# Mutational analysis of a minibinder against acetolactate synthase

The target is acetolactate synthase from *Pseudomonas*.

Target sequence, possibly a single domain: MARQAHFAIRAEADADVLCKLLNLFALQGWLPVEVHAVQAGEWLQVDLRIAGMPEQRGEVMAERMRSLVSVATVELAFSGC

Starting binder sequence: GEEYELDPGLFYRIEREDDGTPTVHFRLPGSDTVPFYLEFANLKSDEEIEEAFKKARKVHAAFLALLQ

In silico complex, binder last:
Amino acid sequence: MARQAHFAIRAEADADVLCKLLNLFALQGWLPVEVHAVQAGEWLQVDLRIAGMPEQRGEVMAERMRSLVSVATVELAFSGC
Amino acid sequence: GEEYELDPGLFYRIEREDDGTPTVHFRLPGSDTVPFYLEFANLKSDEEIEEAFKKARKVHAAFLALLQ
């Protein structure tokens, strides 16, 4: 079963938040297949796509992101099935 | 806008909106399987543009470490 997880993250723009988000994936051994980040004013929008991530693993990752102090929202969607 | 290489593997281009406001677009090359784009919009001063370049270099270093 092939799944592609899409994380849509809205965060306060600070110096380290994007690096912290990338590090969460590295610690779990997940490499995104695409990253797009936009900083505008005091806000950062990050869109990440991960291939092969099971739904339960995606939900755990989303909760870890939500625990970061600068992260306001995380939306998670799966495509491909 | 024309794309320039700031550091090896870190590219940028600057686009201006109709009101002259710059947006800086960074492209961080990974393998063909990891496209990474970073954009700074609504920059209001030269200091903010300089900060965008500094942040992009920091993100680039973190991204390269992820690929290792």
């Amino acid at each position: 079963m092939a799944r592609q997880a899409h994380f849509a993250i809205r965060a306060e723009a600070d110096a380290d938040v994007l690096c912290k988000l990338l590090n969460l994936f590295a610690l779990q051994g997940w490499l995104p297949v695409e990253v797009h980040a936009v900083q505008a004013g005091e806000w950062l929008q990050v869109d990440l796509r991960i291939a092969g991530m099971p739904e339960q693993r995606g939900e755990v990752m989303a909760e870890r992101m939500r625990s970061l102090v600068s992260v306001a929202t995380v939306e998670l969607a799966f495509s491909g099935c | 806008g024309e794309e320039y290489e700031l550091d090896p593997g870190l590219f940028y281009r600057i686009e201006r909106e109709d009101d002259g406001t710059p947006t800086v677009h960074f492209r961080l090359p990974g393998s063909d399987t990891v496209p990474f784009y970073l954009e700074f919009a609504n920059l209001k001063s030269d200091e903010e543009i300089e900060e965008a370049f500094k942040k992009a270099r920091k993100v680039h270093a973190a991204f390269l470490a992820l690929l290792q």

All structures, and all judgments that binding rises, falls or holds, are computed rather than measured.

## 1. Lys58Glu

The Lys58Glu variant shows poorer predicted binding than the starting design. Lys58, on the binder's helix, forms a salt bridge with target Asp16, whereas glutamate only grazes target Ala15 and Cys19. Replacing an attractive charge pair with like charges probably explains the loss. The starting design remains the parent, the best design so far, on which the next variant is built.

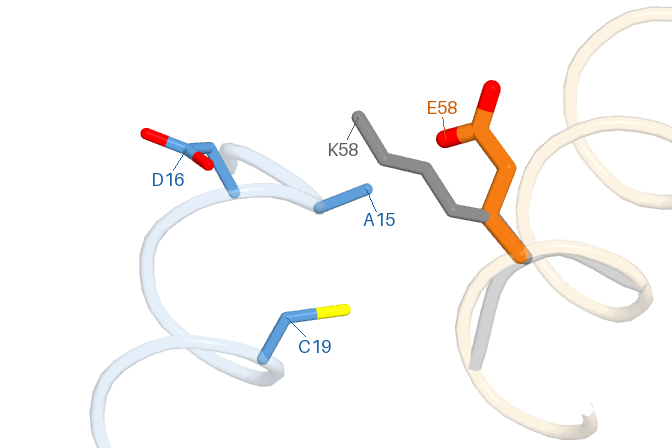
Lys58Glu, with the old side chain in gray, the new one in orange, and target Ala15, Asp16 and Cys19 in blue. Here and below, any dashes link polar atoms that lie close in one sampled model; the discussion ignores those that don't recur across predictions.

## 2. Tyr37Met/Leu67Phe

Judged against the parent, Tyr37Met/Leu67Phe confers improved predicted binding, and both mutations are carried forward. On the binder's interface strand, Met37 keeps the backbone hydrogen bonds to target Val35 and Ala37 but loses tyrosine's contact with His36. Near the end of the binder's helix, Leu67 meets only target Leu31, while Phe67 also reaches Leu22, Ala26 and Pro32.

Binder Leu66 shifts from target Leu31 toward Leu22 and Asn23, and binder Lys55 loses its contact with target Ala15. Fuller coverage of a hydrophobic patch by the ring is a plausible cause of the gain, although this variant does not separate the mutations.

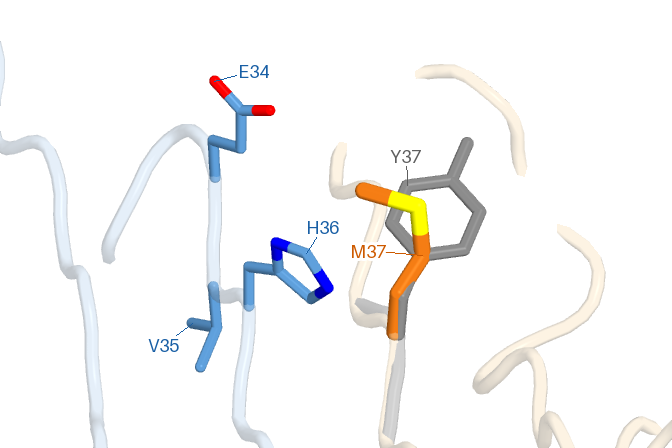
Tyr37Met beside target Glu34, Val35 and His36.

## 3. Glu39Val/Lys55His

The Glu39Val/Lys55His variant's predicted affinity is roughly maintained, and the parent is kept. In the binder's strand, Val39 reproduces glutamate's backbone hydrogen bonds to target Ala37 and Gln39 and its contact with Val38. In the helix, His55 rests against target Ala15, where lysine only skims Ala13 and Gln39. Together these changes bring no net benefit.

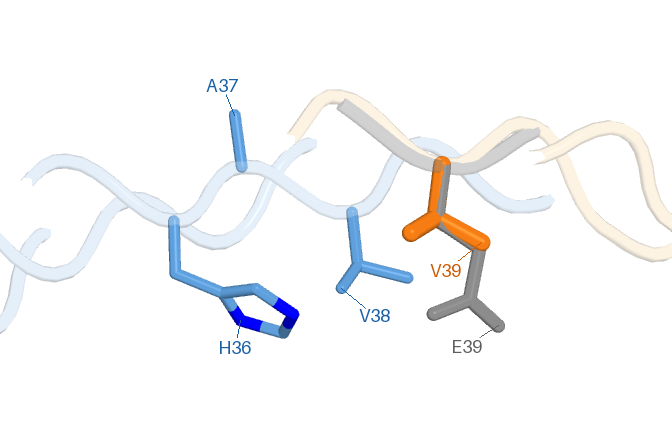
Glu39Val beside target His36, Ala37 and Val38.

## 4. Phe36Ala/Lys58Thr/Leu66Phe

The Phe36Ala/Lys58Thr/Leu66Phe variant shows weaker modelled binding and is dropped. Binder Phe36 lies against target Leu22 and Val35, but alanine scarcely reaches Val35. Thr58, like lysine in this parent, makes only marginal contact, and Phe66 retains leucine's contacts with target Leu22, Asn23 and Ala26. Lost hydrophobic packing at position 36 is the most visible change, but any of the mutations may contribute.

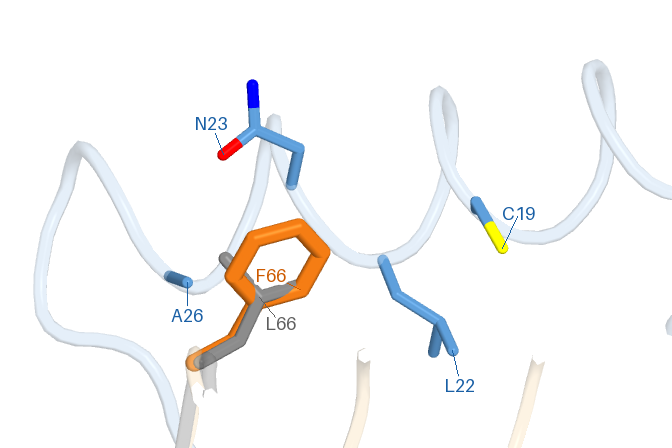
Leu66Phe with target Cys19, Leu22, Asn23 and Ala26.

## 5. Phe67Met

Relative to the parent, Phe67Met diminishes predicted binding, so phenylalanine stays. Methionine holds on to target Leu31 but gives up Leu22, Ala26 and Pro32. Hydrophobicity alone appears insufficient here: a slender, flexible chain does not cover the surface that the broad ring spans.

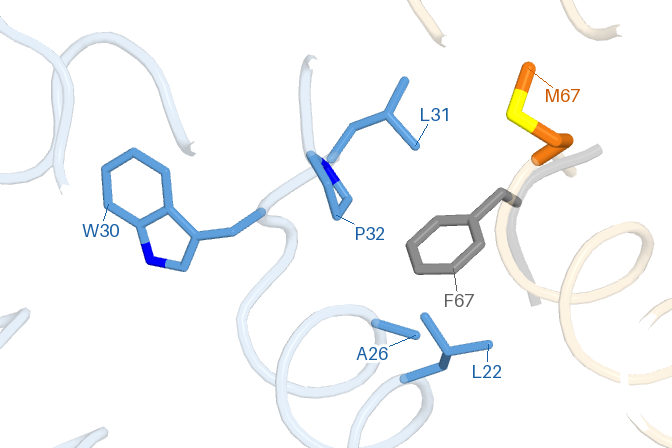
Phe67Met with target Leu22, Ala26, Trp30, Leu31 and Pro32.

## 6. Val34Met/Pro35Met/Lys55Trp

The Val34Met/Pro35Met/Lys55Trp variant's computed affinity decreases, and the parent stands. Met34, in a binder loop, touches target Pro32 as well as Leu31. Met35 has the backbone NH that proline lacks and adds a hydrogen bond to target Val33. Trp55 spreads over target Ala13, Asp14, Ala15 and Leu44. These added contacts do not explain the decline, and show that a larger interface need not be a better one.

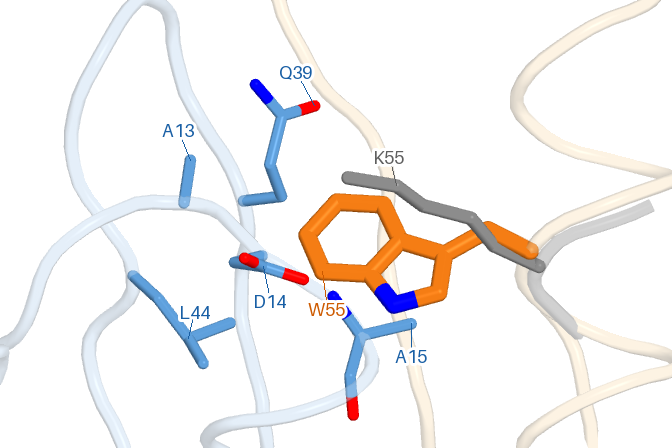
Lys55Trp with target Ala13, Asp14, Ala15, Gln39 and Leu44.

## 7. Met37Phe/Leu38Phe/Leu66Tyr

The Met37Phe/Leu38Phe/Leu66Tyr variant shows much poorer predicted binding and is discarded. In the binder's strand, Phe37 preserves the backbone pairing and Phe38 still meets target Ala37. Binder Tyr66 adds target Cys19 to leucine's contacts. Nothing in these contacts accounts for so large a loss, though the combined aromatic bulk may be hard to accommodate.

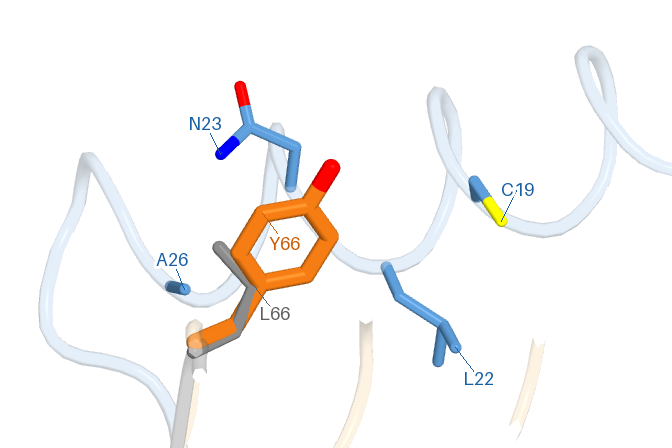
Leu66Tyr with target Cys19, Leu22, Asn23 and Ala26.

## 8. Leu66Ile

Compared with the parent, Leu66Ile reduces expected binding, and leucine is retained. Isoleucine still contacts Leu22 and Asn23 on the target helix but no longer reaches Ala26. Because the residues are isomers, shape is the likely issue. Branching next to the backbone changes the fit and is also less favorable in a helix.

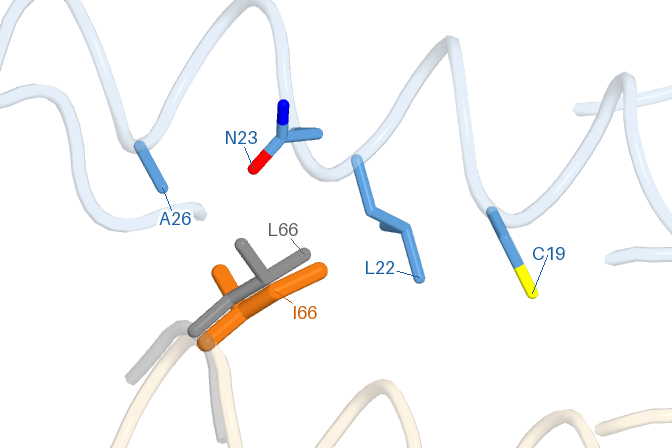
Leu66Ile with target Cys19, Leu22, Asn23 and Ala26.

## 9. Val34Ile/Phe53Leu

The Val34Ile/Phe53Leu variant's predicted affinity falls, and neither mutation is kept. Ile34 touches target Leu31 just as valine does, and binder Lys55 regains target Ala15. Position 53, in the binder's helix, has no stable target contact with either side chain. The interface offers no clear explanation; the smaller Leu53 might weaken the binder's own packing.

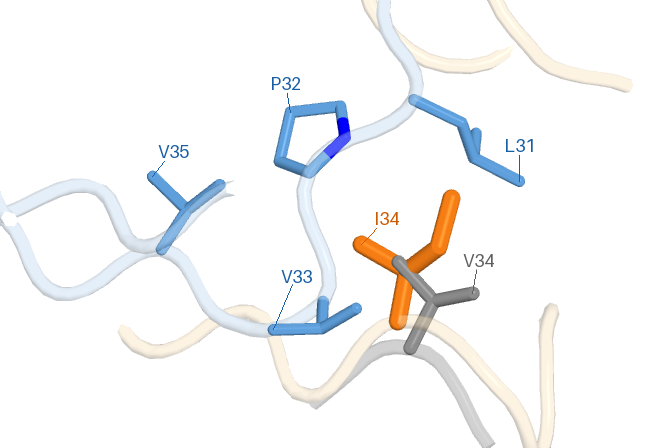
Val34Ile near target Leu31, Pro32, Val33 and Val35.

## 10. Glu39Ile

The Glu39Ile variant shows better predicted binding and becomes the parent. Isoleucine makes the same backbone hydrogen bonds to target Ala37 and Gln39 and the same contact with Val38, so no new partner explains the gain. A β-branched hydrophobic residue plausibly favors the strand conformation and suits target Val38 better than a carboxylate does. Valine brings no gain in variant 3, perhaps because it is smaller or because Lys55His offsets it.

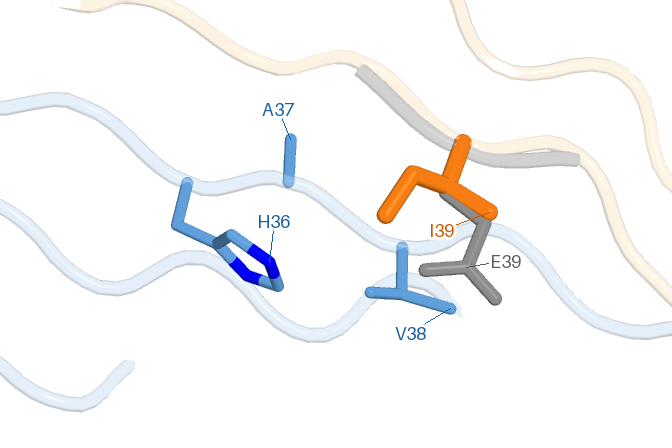
Glu39Ile beside target His36, Ala37 and Val38.

## 11. Phe67Val

Judged against the new parent, Phe67Val confers weaker predicted binding and is rejected. Valine only brushes target Leu31 and leaves Leu22, Ala26 and Pro32. Binder Leu66 trades target Leu22 and Asn23 for Leu31, binder Pro35 loses target Glu34, and binder Lys58 gains target Cys19. As with methionine, the result suggests that this patch needs the ring's breadth.

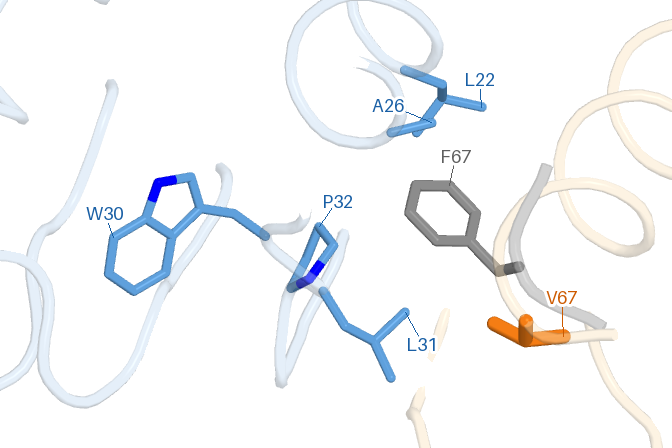
Phe67Val with target Leu22, Ala26, Trp30, Leu31 and Pro32.

## 12. Pro35Phe/Met37Gln/Phe40Tyr

The Pro35Phe/Met37Gln/Phe40Tyr variant's modelled affinity drops sharply, leaving the parent in place. All three mutations lie in the binder's strand. Phe35 keeps proline's contacts and adds a backbone hydrogen bond to target Val33. Gln37 lies against target His36, as methionine does in this parent, and Tyr40 still meets target Gln39. The contacts leave the loss unexplained, although the new polar groups could be costly to bury.

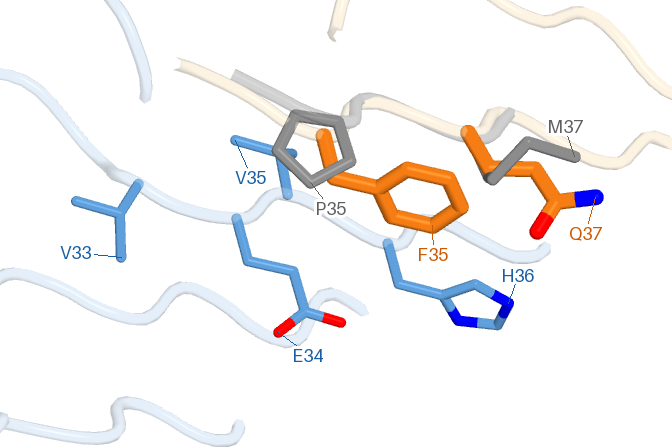
Met37Gln and Pro35Phe along target Val33, Glu34, Val35 and His36.

## 13. Pro35Lys/Met37Tyr/Ala41Val

The Pro35Lys/Met37Tyr/Ala41Val variant shows stronger predicted binding, and all three mutations pass into the parent. Lys35 loses contact with target Glu34 but extends the backbone pairing to Val33. Tyr37 restores the starting residue and keeps methionine's contacts. Val41 retains the backbone hydrogen bond to target Gln39 and adds packing against Val38 and Ala40.

The binder's strand may thus be better secured at both ends. No single mutation can be credited, and the bond to target Val33 also appears in variants 6 and 12, so it does not guarantee a gain.

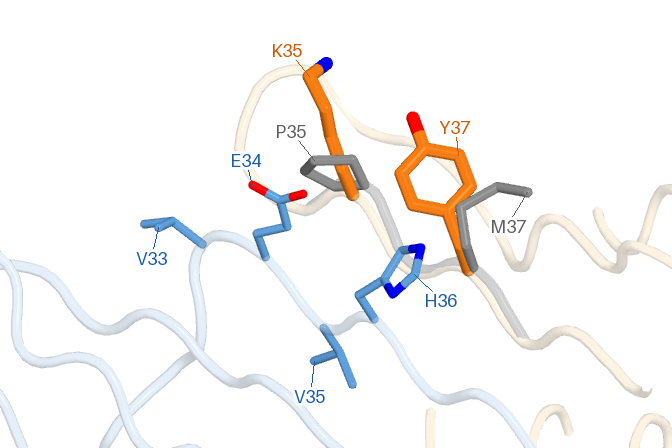
Met37Tyr and Pro35Lys along target Val33, Glu34, Val35 and His36.

## 14. Ile39Glu/Leu66Ile

Against this parent, Ile39Glu/Leu66Ile lowers computed binding and is not adopted. Glu39 keeps isoleucine's contacts and even adds a hydrogen bond to target His36. Ile66 retains leucine's partners this time, but binder Phe67 loses target Ala26. The outcome agrees with variants 8 and 10, suggesting that the new polar bond cannot offset a poorer hydrophobic fit.

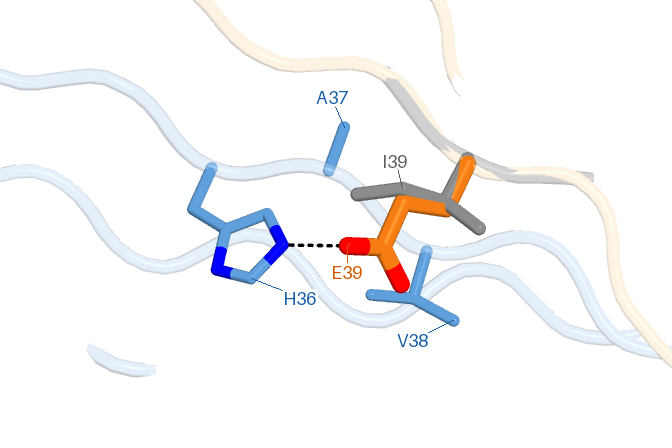
Ile39Glu beside target His36, Ala37 and Val38.

## 15. Val34Trp/Ala62Phe

The Val34Trp/Ala62Phe variant's predicted affinity decreases, and the parent is unchanged. Trp34 contacts target Val33 in place of Leu31. On the binder's helix, Phe62 keeps alanine's contact with target Cys19 and extends to Asn23. Either the departure from target Leu31 or crowding by the large rings could be responsible.

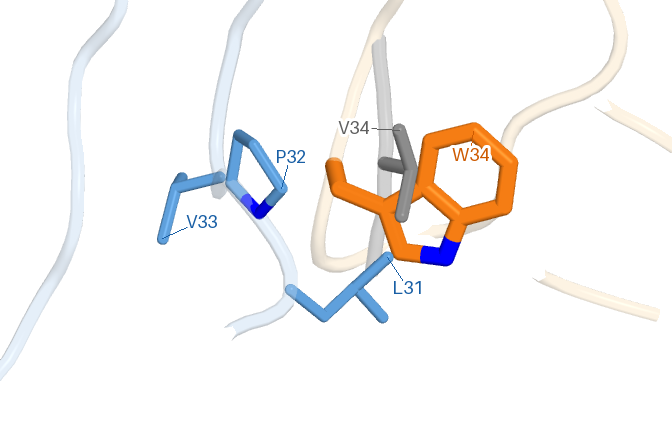
Val34Trp near target Leu31, Pro32 and Val33.

## 16. Phe63Ala

The Phe63Ala variant shows poorer expected binding, so Phe63 stays. Neither side chain at this helix position contacts the target consistently, yet removing the ring costs binder Phe67 its contact with target Ala26. Phe63 probably acts indirectly, supporting the arrangement of the binder residues that do touch the target.

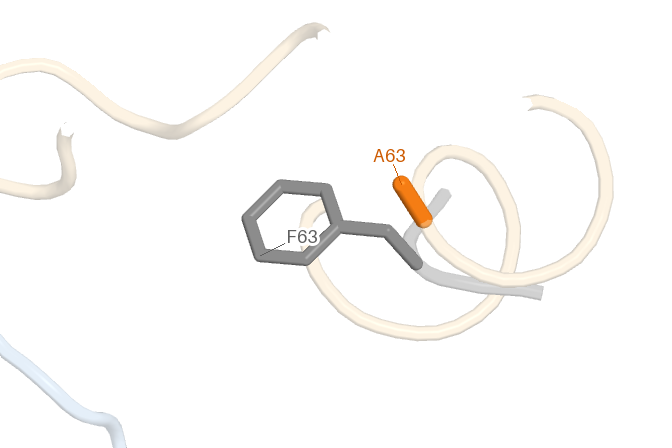
Phe63Ala, with no target residue close enough to be drawn.

## 17. Asp32His/Val34Ile/Ala62Arg

Relative to the parent, Asp32His/Val34Ile/Ala62Arg confers essentially no change in predicted binding and is not carried forward. In the binder's loop, position 32 still makes no lasting target contact, and Ile34 preserves the contact with target Leu31. Arg62 stays against target Cys19 and adds a hydrogen bond to Asn23. That bond may gain little over hydration, or the mutations may offset one another.

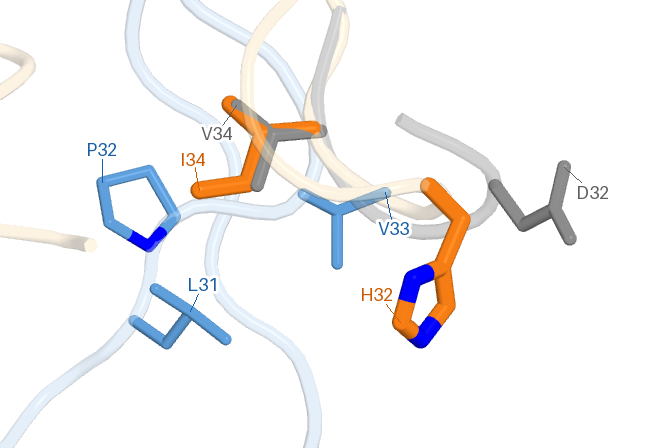
Val34Ile and Asp32His with target Leu31, Pro32 and Val33.

## Final design and target preferences

The best design is variant 13, which differs from the start by Pro35Lys/Glu39Ile/Ala41Val/Leu67Phe. Its predicted binding is far better than that of the starting design, and its interface is modelled with confidence.

Final binder sequence: GEEYELDPGLFYRIEREDDGTPTVHFRLPGSDTVKFYLIFVNLKSDEEIEEAFKKARKVHAAFLALFQ

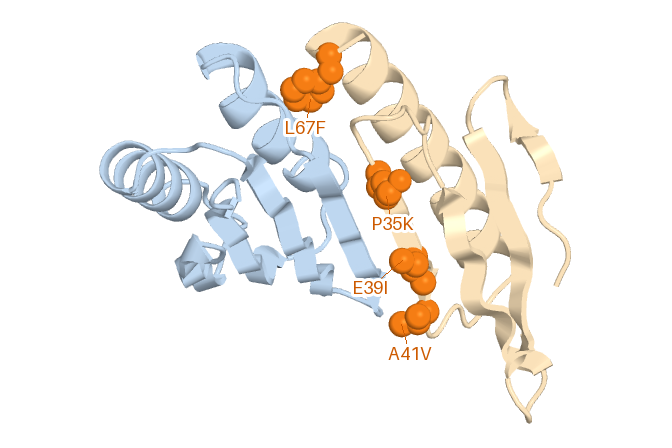
The final complex, with the target in pale blue, the binder in pale orange, and side chains that differ from the start as orange spheres.

The predictions favor a binder strand, residues 35 to 41, whose backbone pairs with target Val33, Val35, Ala37 and Gln39. Isoleucine is preferred to glutamate at binder position 39, opposite target Val38. Binder Lys35, Phe36, Tyr37, Leu38, Phe40 and Val41 complete this largely hydrophobic strand, though their support comes only from combined mutations.

On the binder's helix, the predictions favor an aromatic ring at 67, covering target Leu22, Ala26, Leu31 and Pro32, with leucine at 66 and a supporting phenylalanine at 63. Lysine suits position 58, near target Asp16, and a modest aliphatic residue at loop position 34 appears adequate for target Leu31.

Changes to avoid in the binder are a negative charge at 58, isoleucine at 66, and loss of the ring at 63, 67 and probably 36. The largest predicted losses accompany combined aromatic mutations at 37, 38 and 66, and Phe35 together with more polar residues at 37 and 40. Extra contacts or hydrogen bonds alone do not reliably improve predicted binding.